# Editing an antibody Fv against a Shouchella DUF3977 protein

The target is a DUF3977 family protein from Shouchella, possibly just one domain of it.

Target sequence: MKYIECGWGNRWVLRTEVEHRDGSETEYRGWKGPVSVQSVYFRLWVGQTILILDSKEGWKRQQKTQSRFKCVVGLVSN

Starting Fv, numbered sequentially along each chain: VH: QVKLVESGGGVVQPGRSLRLSCEASGFFFSYGHMHWVRQAPGKGLEWVAVIFLYRDYEYYADSVKGRFTISRDNSKNTVFMQMDSLRAEDTAVYYCHRILKLHPDWDAYWGQGTLVTVSS VL: DIQMTQSPSTLSASVGDRVTITCRASQFINDKVAWYQQKPGKAPKLLIYKANILESGVPSRFSGSGSETHFTLTISSLQPDDVATYYCQETYLARTTFGQGTKVEIK

Predicted complex (target, then binder):
Amino acid sequence: MKYIECGWGNRWVLRTEVEHRDGSETEYRGWKGPVSVQSVYFRLWVGQTILILDSKEGWKRQQKTQSRFKCVVGLVSN
Amino acid sequence: QVKLVESGGGVVQPGRSLRLSCEASGFFFSYGHMHWVRQAPGKGLEWVAVIFLYRDYEYYADSVKGRFTISRDNSKNTVFMQMDSLRAEDTAVYYCHRILKLHPDWDAYWGQGTLVTVSS
Amino acid sequence: DIQMTQSPSTLSASVGDRVTITCRASQFINDKVAWYQQKPGKAPKLLIYKANILESGVPSRFSGSGSETHFTLTISSLQPDDVATYYCQETYLARTTFGQGTKVEIK
């Protein structure tokens, strides 16, 4: 399983995270390899709230105790 | 508010079966993994099983492989564990345990636990 | 599978003492360690994740350090509320494992 994300809030960060079958993770800077897109998502941290929109799951709000401003756009690939 | 609630524990005789449930709320259920972790009376934490919530991957501790089956129903935000051929050493509090990775964040959640007692 | 060897198994100290608990992984696990506090009759409570990141709401007297295979949890000044059992967890594999636990007591 592969995740490709572009984030805002500190610096522009494009990252690829590969989750292997055993659950271990490898992180790469930038876009890594071909994709077979399963879903796309958007996450927004505003204060103590995280807003999450997902093309398959809809939207949800989560609460955290730490305040943050950050934005992530990403995709999930096989 | 993230919440995990286990149910299905009880007292059973050796060789019998139980089915545990863990109902989840307050997060996207299909993101990440769900675990069962058990703790025998007076003992430490022992990982039992994991299910990937958006792929068909499951892994089991060697002590339960072939007897326990983890499963999920994403439409009900629920993970199950079918426990067959129960033994006295399976007596424990069983916790539903969630690791949530939302880069850059990481969280861990636990239910209250459900007690399983296997005795004659 | 990864083994997490935790020490000591029991630790007795006075209020105000600096307390150190260690975990050693049987293989490289990067920074994928979480630390938990558990009081009797309660579920574990997350203290530290990614070896050294303090969870929100956890007192700053708790800290974590280490990488690769050797990890520590430190309580800079032990308080009565810190009497509990502490566990490390490797979160590198989906087949996660816990240390054996360290019971911390006040003298």
């Amino acid at each position: 399983m592969k995740y490709i994300e572009c984030g805002w809030g500190n610096r522009w960060v494009l990252r690829t995270e590969v989750e292997h079958r055993d659950g271990s993770e490898t992180e790469y800077r930038g876009w890594k390899g071909p994709v077979s897109v399963q879903s796309v998502y958007f996450r927004l941290w505003v204060g103590q709230t995280i807003l999450i929109l997902d093309s398959k799951e809809g939207w949800k709000r989560q609460q955290k105790t730490q305040s943050r401003f950050k934005c992530v756009v990403g995709l999930v690939s096989n | 508010q993230v919440k995990l609630v286990e149910s299905g524990g009880g007292v059973v005789q050796p060789g019998r079966s139980l089915r545990l449930s863990c109902e989840a709320s307050g997060f996207f259920f299909s993101y990440g993994h769900m675990h069962w972790v058990r703790q025998a009376p007076g003992k430490g934490l022992e990982w039992v099983a994991v299910i990937f919530l958006y792929r068909d991957y499951e892994y089991y501790a060697d002590s339960v492989k072939g007897r326990f089956t983890i499963s999920r129903d994403n439409s009900k935000n629920t993970v199950f564990m079918q426990m067959d051929s129960l033994r006295a050493e399976d007596t424990a509090v069983y916790y539903c345990h969630r690791i949530l990775k939302l880069h850059p964040d990481w969280d861990a959640y636990w239910g209250q636990g459900t007690l399983v007692t296997v005795s004659s | 599978d990864i083994q997490m060897t935790q020490s000591p198994s029991t630790l007795s100290a006075s209020v105000g003492d600096r307390v150190t608990i260690t975990c050693r992984a049987s293989q490289f696990i990067n920074d994928k360690v979480a630390w938990y506090q558990q009081k009797p009759g309660k579920a574990p409570k997350l203290l530290i994740y990614k070896a050294n990141i303090l969870e929100s709401g956890v007192p700053s007297r708790f800290s974590g350090s280490g990488s690769e295979t050797h990890f520590t949890l430190t309580i800079s000044s032990l308080q009565p509320d810190d009497v509990a059992t502490y566990y490390c967890q490797e979160t590198y594999l989906a087949r996660t494992t816990f240390g054996q636990g360290t019971k911390v007591e006040i003298k």

All structures and outcomes here come from computational predictions of the interface, not from measurements.

## The CDR3 loops

Is predicted binding weaker or stronger with light-chain Y92F? This CDR-L3 tyrosine rests against target S24, and their backbones share a hydrogen bond.

Result: Neither. Phenylalanine still lies against S24, though the backbone bond disappears. The hydroxyl seems dispensable, and the starting design stays.

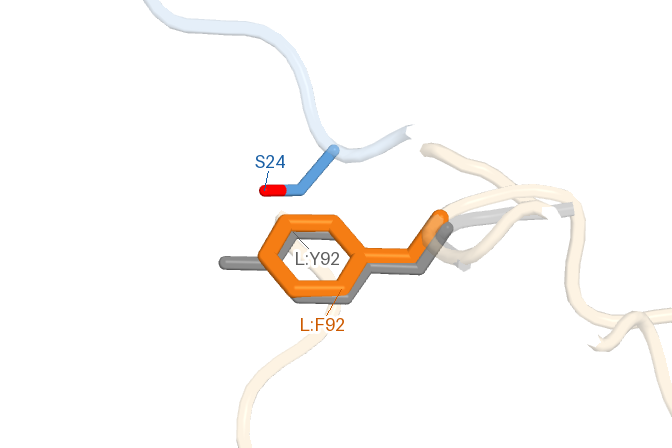
Light-chain Y92F beside target S24, with the old side chain gray, the new one orange and target residues blue. Each close-up shows one of several predicted models, with close polar atoms joined by dashes; only those that persist from model to model count as bonds in the text.

Would a colleague be right to expect poorer binding from heavy-chain P104S? The CDR-H3 proline sits against target W45 and K70.

Result: No, predicted binding is comparable. Serine trades those contacts for a hydrogen bond to target E5, perhaps an even exchange. Proline stays.

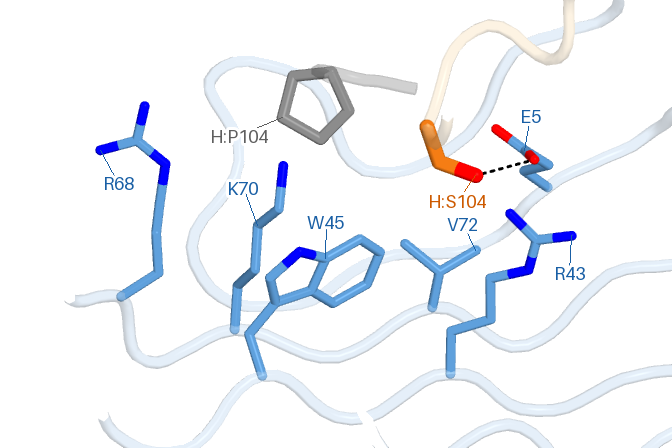
Heavy-chain P104S with target E5, W45 and K70.

How does light-chain Y92N alter recognition? It removes the ring that lies against target S24.

Result: Predicted recognition is unchanged. Asparagine keeps the backbone bond to S24 without the packing, suggesting that the ring is optional too. Tyrosine stays.

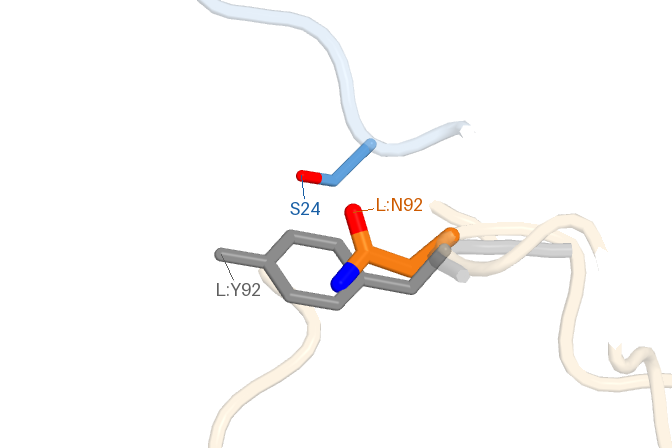
Light-chain Y92N beside target S24.

Does heavy-chain L102A help, hurt or make no difference? This CDR-H3 leucine leans on target R43.

Result: It helps predicted binding and becomes the best design so far. The backbones of heavy-chain A102 and P104 hydrogen-bond to R43, and that of W106 to target K64. Heavy-chain P104 also moves from target W45 to I52. Removing leucine probably lets the loop settle differently.

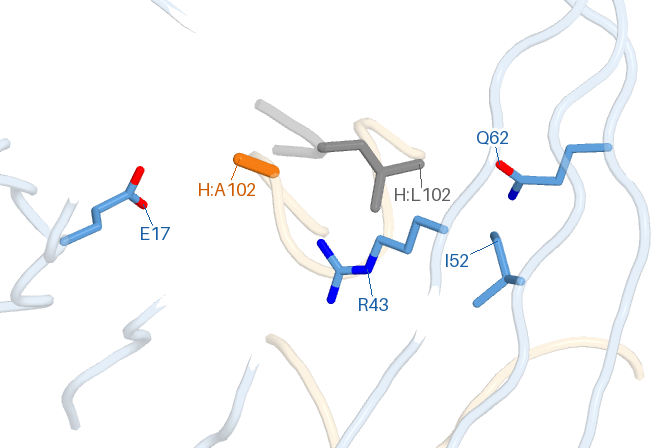
Heavy-chain L102A with target E17, R43, I52 and Q62.

## Around the heavy-chain loops

Does heavy-chain Y57F retain, exceed or fall short of the best design so far? The CDR-H2 tyrosine lies against target R21.

Result: It retains predicted binding. Phenylalanine makes the same contact, so the hydroxyl apparently adds little. The edit is not kept.

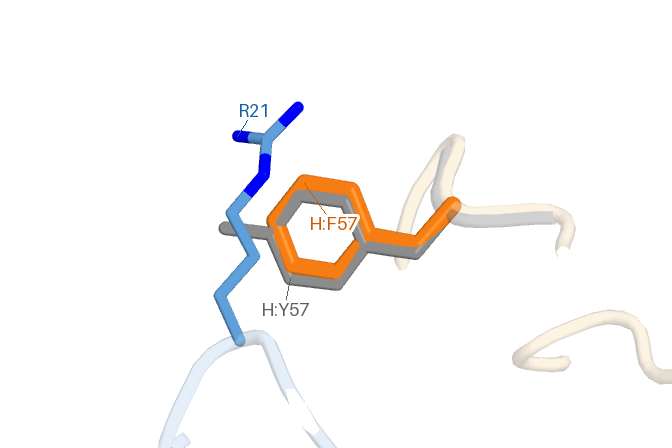
Heavy-chain Y57F beside target R21.

Is the variant with heavy-chain F28R weaker or stronger? In CDR-H1, F28 nestles against target I52, D54 and the stretch from E57 to K60.

Result: Far weaker, the prediction says, so F28 stays. Arginine reaches only E57 and the backbone of target K56. Heavy-chain S30 and Y31 also lose hydrogen bonds to target E57 and D54. A flexible, charged side chain seems a poor substitute for a ring that anchors the loop.

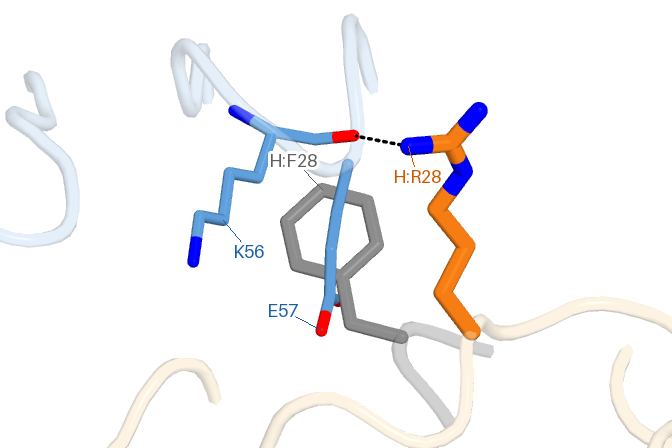
Heavy-chain F28R near target K56 and E57, with the old binder laid onto the new pose.

Should we expect poorer binding from heavy-chain H103Y? In the best design so far, this CDR-H3 histidine touches target Y3.

Result: No, predicted binding is stronger, and the edit joins L102A. Tyrosine contacts target Y3, Y41, R43 and V76 and hydrogen-bonds to D54. Its larger ring likely fills this patch of strands better, while its hydroxyl finds an acidic partner.

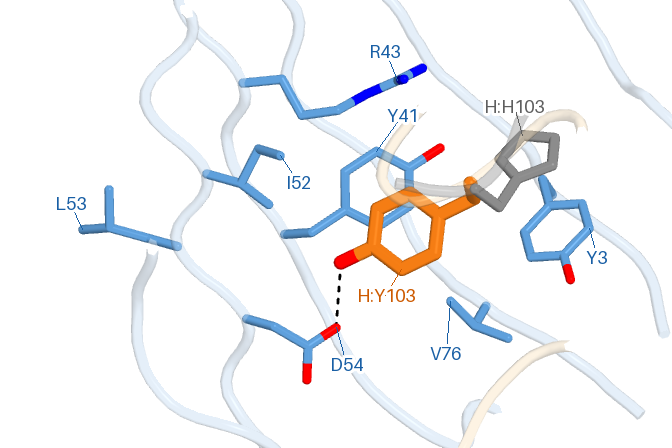
Heavy-chain H103Y among target Y3, Y41, R43, D54 and V76.

What does heavy-chain Y31L do to recognition? This CDR-H1 tyrosine hydrogen-bonds to target S39 and D54 and lies against D54, E57 and V76.

Result: Predicted recognition worsens sharply. Leucine keeps only the V76 contact, so being hydrophobic is apparently not enough here. Y31 stays.

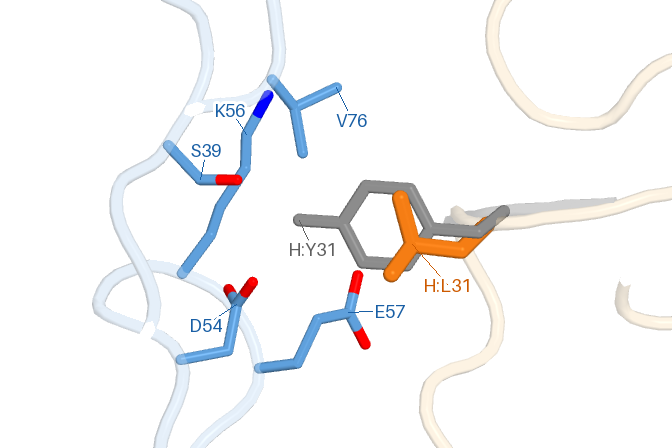
Heavy-chain Y31L with target S39, D54, E57 and V76.

Is heavy-chain Y31E helpful, harmful or neutral? It puts a negative charge where tyrosine meets target S39, D54, E57 and V76.

Result: Very harmful to predicted binding, and it is dropped. Glutamate forms a salt bridge with target K60 but gives up the tyrosine's contacts, and heavy-chain Y103 loses its hold on D54 and V76. The missing ring is a likely cause, perhaps compounded by repulsion from D54 and E57.

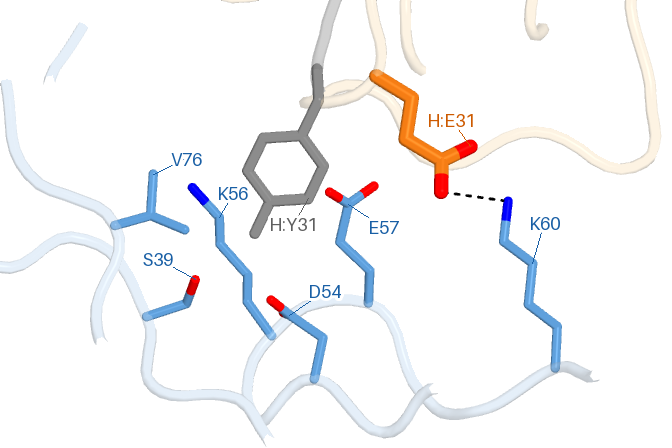
Heavy-chain Y31E with target D54, E57, K60 and V76.

## The rim of the interface

Does light-chain I53E match, beat or trail the best design so far? This CDR-L2 isoleucine only grazes target Q66.

Result: It matches it in predicted binding. Glutamate is just as marginal a neighbour of Q66, which probably leaves little to gain or lose. Isoleucine stays.

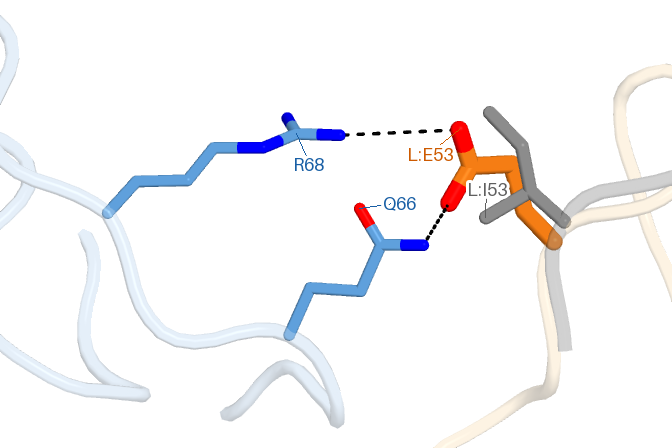
Light-chain I53E near target Q66 and R68.

Does heavy-chain Y59I weaken or strengthen binding? The CDR-H2 tyrosine hydrogen-bonds to the backbone of target R21.

Result: Neither, in the prediction. Isoleucine makes no lasting contact, suggesting that the bond is worth little. Y59 stays.

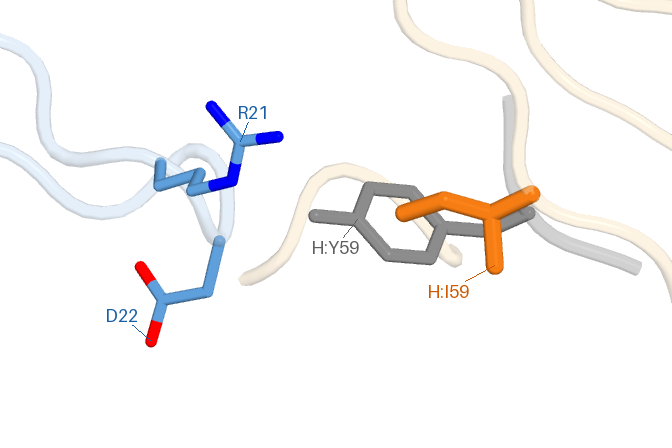
Heavy-chain Y59I near target R21 and D22.

Is it true that light-chain L93A binds more poorly? The CDR-L3 leucine rests on target D22.

Result: No, predicted binding is comparable. Alanine hardly reaches D22, but a hydrocarbon against an aspartate probably offered little anyway. The edit is set aside.

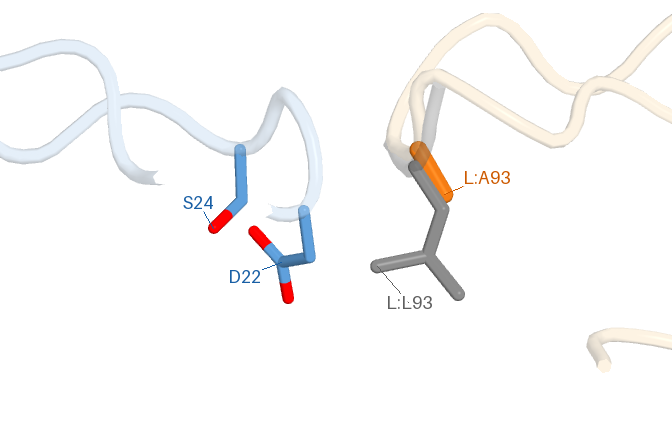
Light-chain L93A near target D22 and S24.

## CDR-H3 and CDR-H1

How does heavy-chain Y103G change recognition? It removes the side chain that contacts target Y3, Y41, R43, D54 and V76.

Result: Predicted recognition worsens, so Y103 stays. Glycine's backbone hydrogen-bonds to target R15 and E17 instead, and heavy-chain P104 loses its contacts with R43 and I52. The ring seems both to cover the patch and to position the loop.

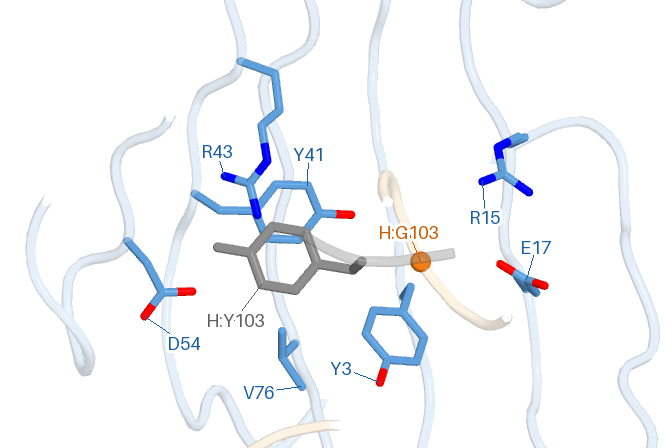
Heavy-chain Y103G with target Y3, R15, E17, Y41, R43 and D54.

How would you rate heavy-chain D105A: a help, a hindrance or neutral? The aspartate touches target I50 and forms a salt bridge with K64.

Result: Neutral for predicted binding. Alanine merely brushes target I50, I52 and Q62. The bridge may barely repay the cost of stripping water from its charges. D105 stays.

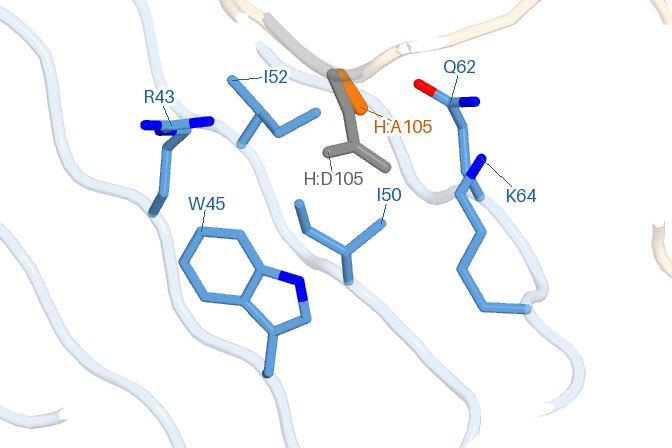
Heavy-chain D105A with target I50, I52, Q62 and K64.

Does heavy-chain Y31F keep, exceed or fall below the binding of the best design so far? It removes the hydroxyl from the tyrosine that hydrogen-bonds to target S39 and D54.

Result: It keeps predicted binding level, and Y31 stays. Phenylalanine loses those bonds but still lies against target D54, E57 and V76. Set beside leucine and glutamate, this points to the aromatic ring as what matters.

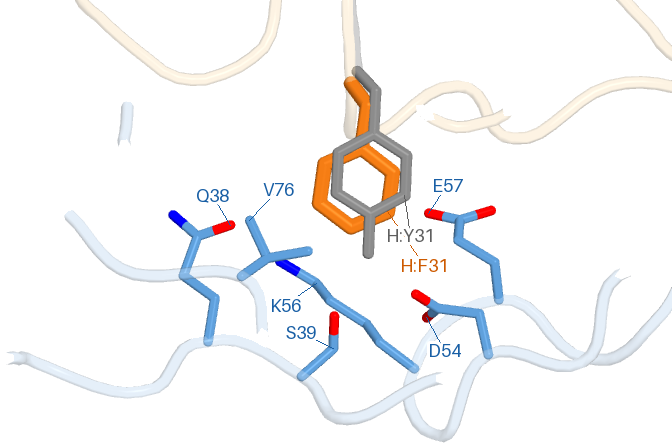
Heavy-chain Y31F with target S39, D54, E57 and V76.

## CDR-L1, CDR-L2 and CDR-H3

Is binding weaker or stronger with light-chain V33L? This CDR-L1 valine has no consistent contact with the target.

Result: Neither, as modelled. Leucine is also out of contact, which probably explains the tie. Valine stays.

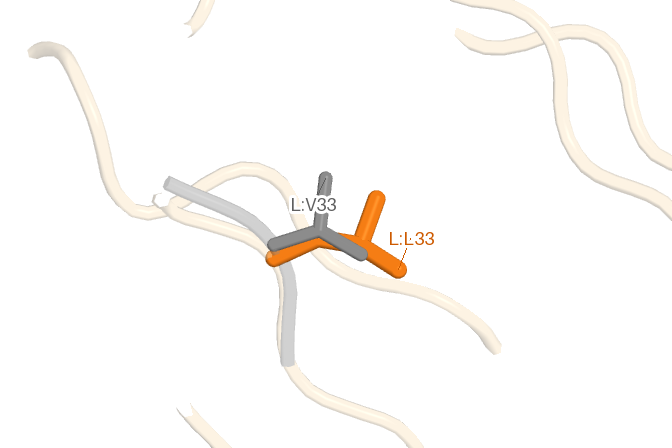
Light-chain V33L, with no target residue close enough to draw.

Would a colleague be right that light-chain S56Y binds less well? The CDR-L2 serine just skims target Q63 and T65.

Result: No, it is predicted to bind more strongly and is carried forward. Tyrosine lies along target Q63, K64 and T65, and light-chain L54 gains contact with T65. The broad ring likely covers a surface that serine was too small to use.

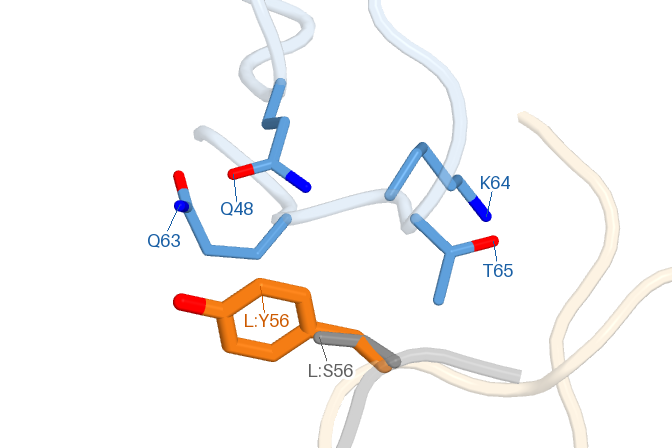
Light-chain S56Y with target Q63, K64 and T65.

How does heavy-chain A102I affect recognition? The alanine makes only glancing contact with target E17, E25 and R43.

Result: Predicted recognition is unchanged, and A102 stays. Isoleucine reaches target Y3, E17, E19 and E25, while heavy-chain P104 loses contact with K60. Bulk is tolerated in this background, so the earlier gain may reflect leucine's particular fit rather than a need for a small residue.

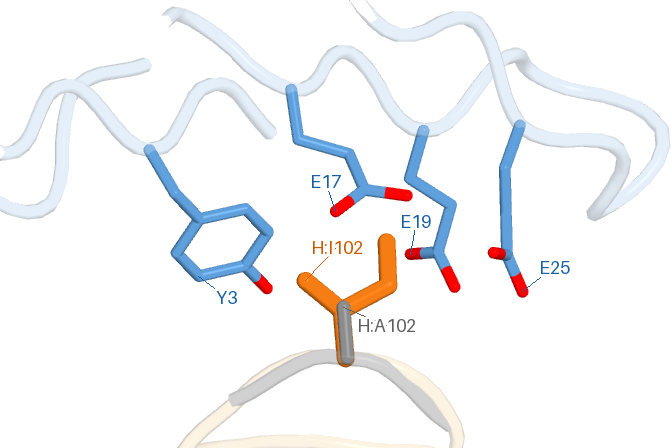
Heavy-chain A102I with target Y3, E17, E19 and E25.

## The whole interface

The best design overall combines heavy-chain L102A/H103Y with light-chain S56Y. It is predicted to bind far better than the starting design, with a confidently modelled interface.

Final sequence: VH: QVKLVESGGGVVQPGRSLRLSCEASGFFFSYGHMHWVRQAPGKGLEWVAVIFLYRDYEYYADSVKGRFTISRDNSKNTVFMQMDSLRAEDTAVYYCHRILKAYPDWDAYWGQGTLVTVSS VL: DIQMTQSPSTLSASVGDRVTITCRASQFINDKVAWYQQKPGKAPKLLIYKANILEYGVPSRFSGSGSETHFTLTISSLQPDDVATYYCQETYLARTTFGQGTKVEIK

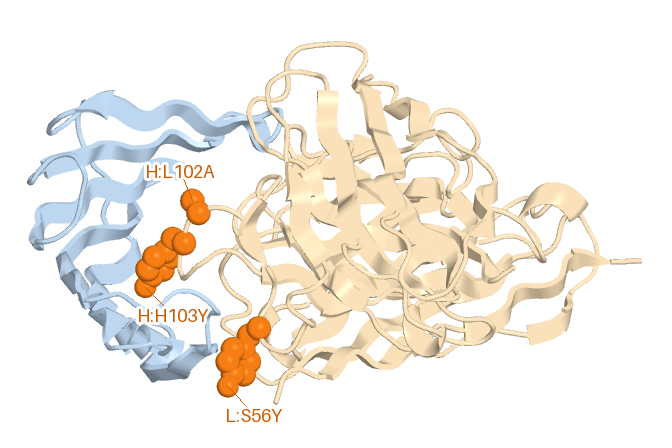
The final complex, with the target pale blue, the binder pale orange and the changed side chains as orange spheres.

## What this target wants

The predictions favor well-placed aromatic rings. In the heavy chain, that means phenylalanine at 28 against target I52 and W59, tyrosine or phenylalanine at 31 against D54, E57 and V76, and tyrosine at 103 among Y3, Y41, R43 and D54. In the light chain, they favor tyrosine at 56 along target Q63 to T65.

At heavy-chain 102, they prefer alanine to leucine, with isoleucine doing as well as alanine in the later design. Heavy-chain 57, 59 and 105 and light-chain 33, 53, 92 and 93 tolerate the edits tried, as does heavy-chain 104 in the starting design.

The predictions argue against giving up the heavy-chain rings: avoid arginine at 28, leucine or glutamate at 31, and glycine at 103. In these models, a new salt bridge or hydrogen bond does not make up for losing one of them.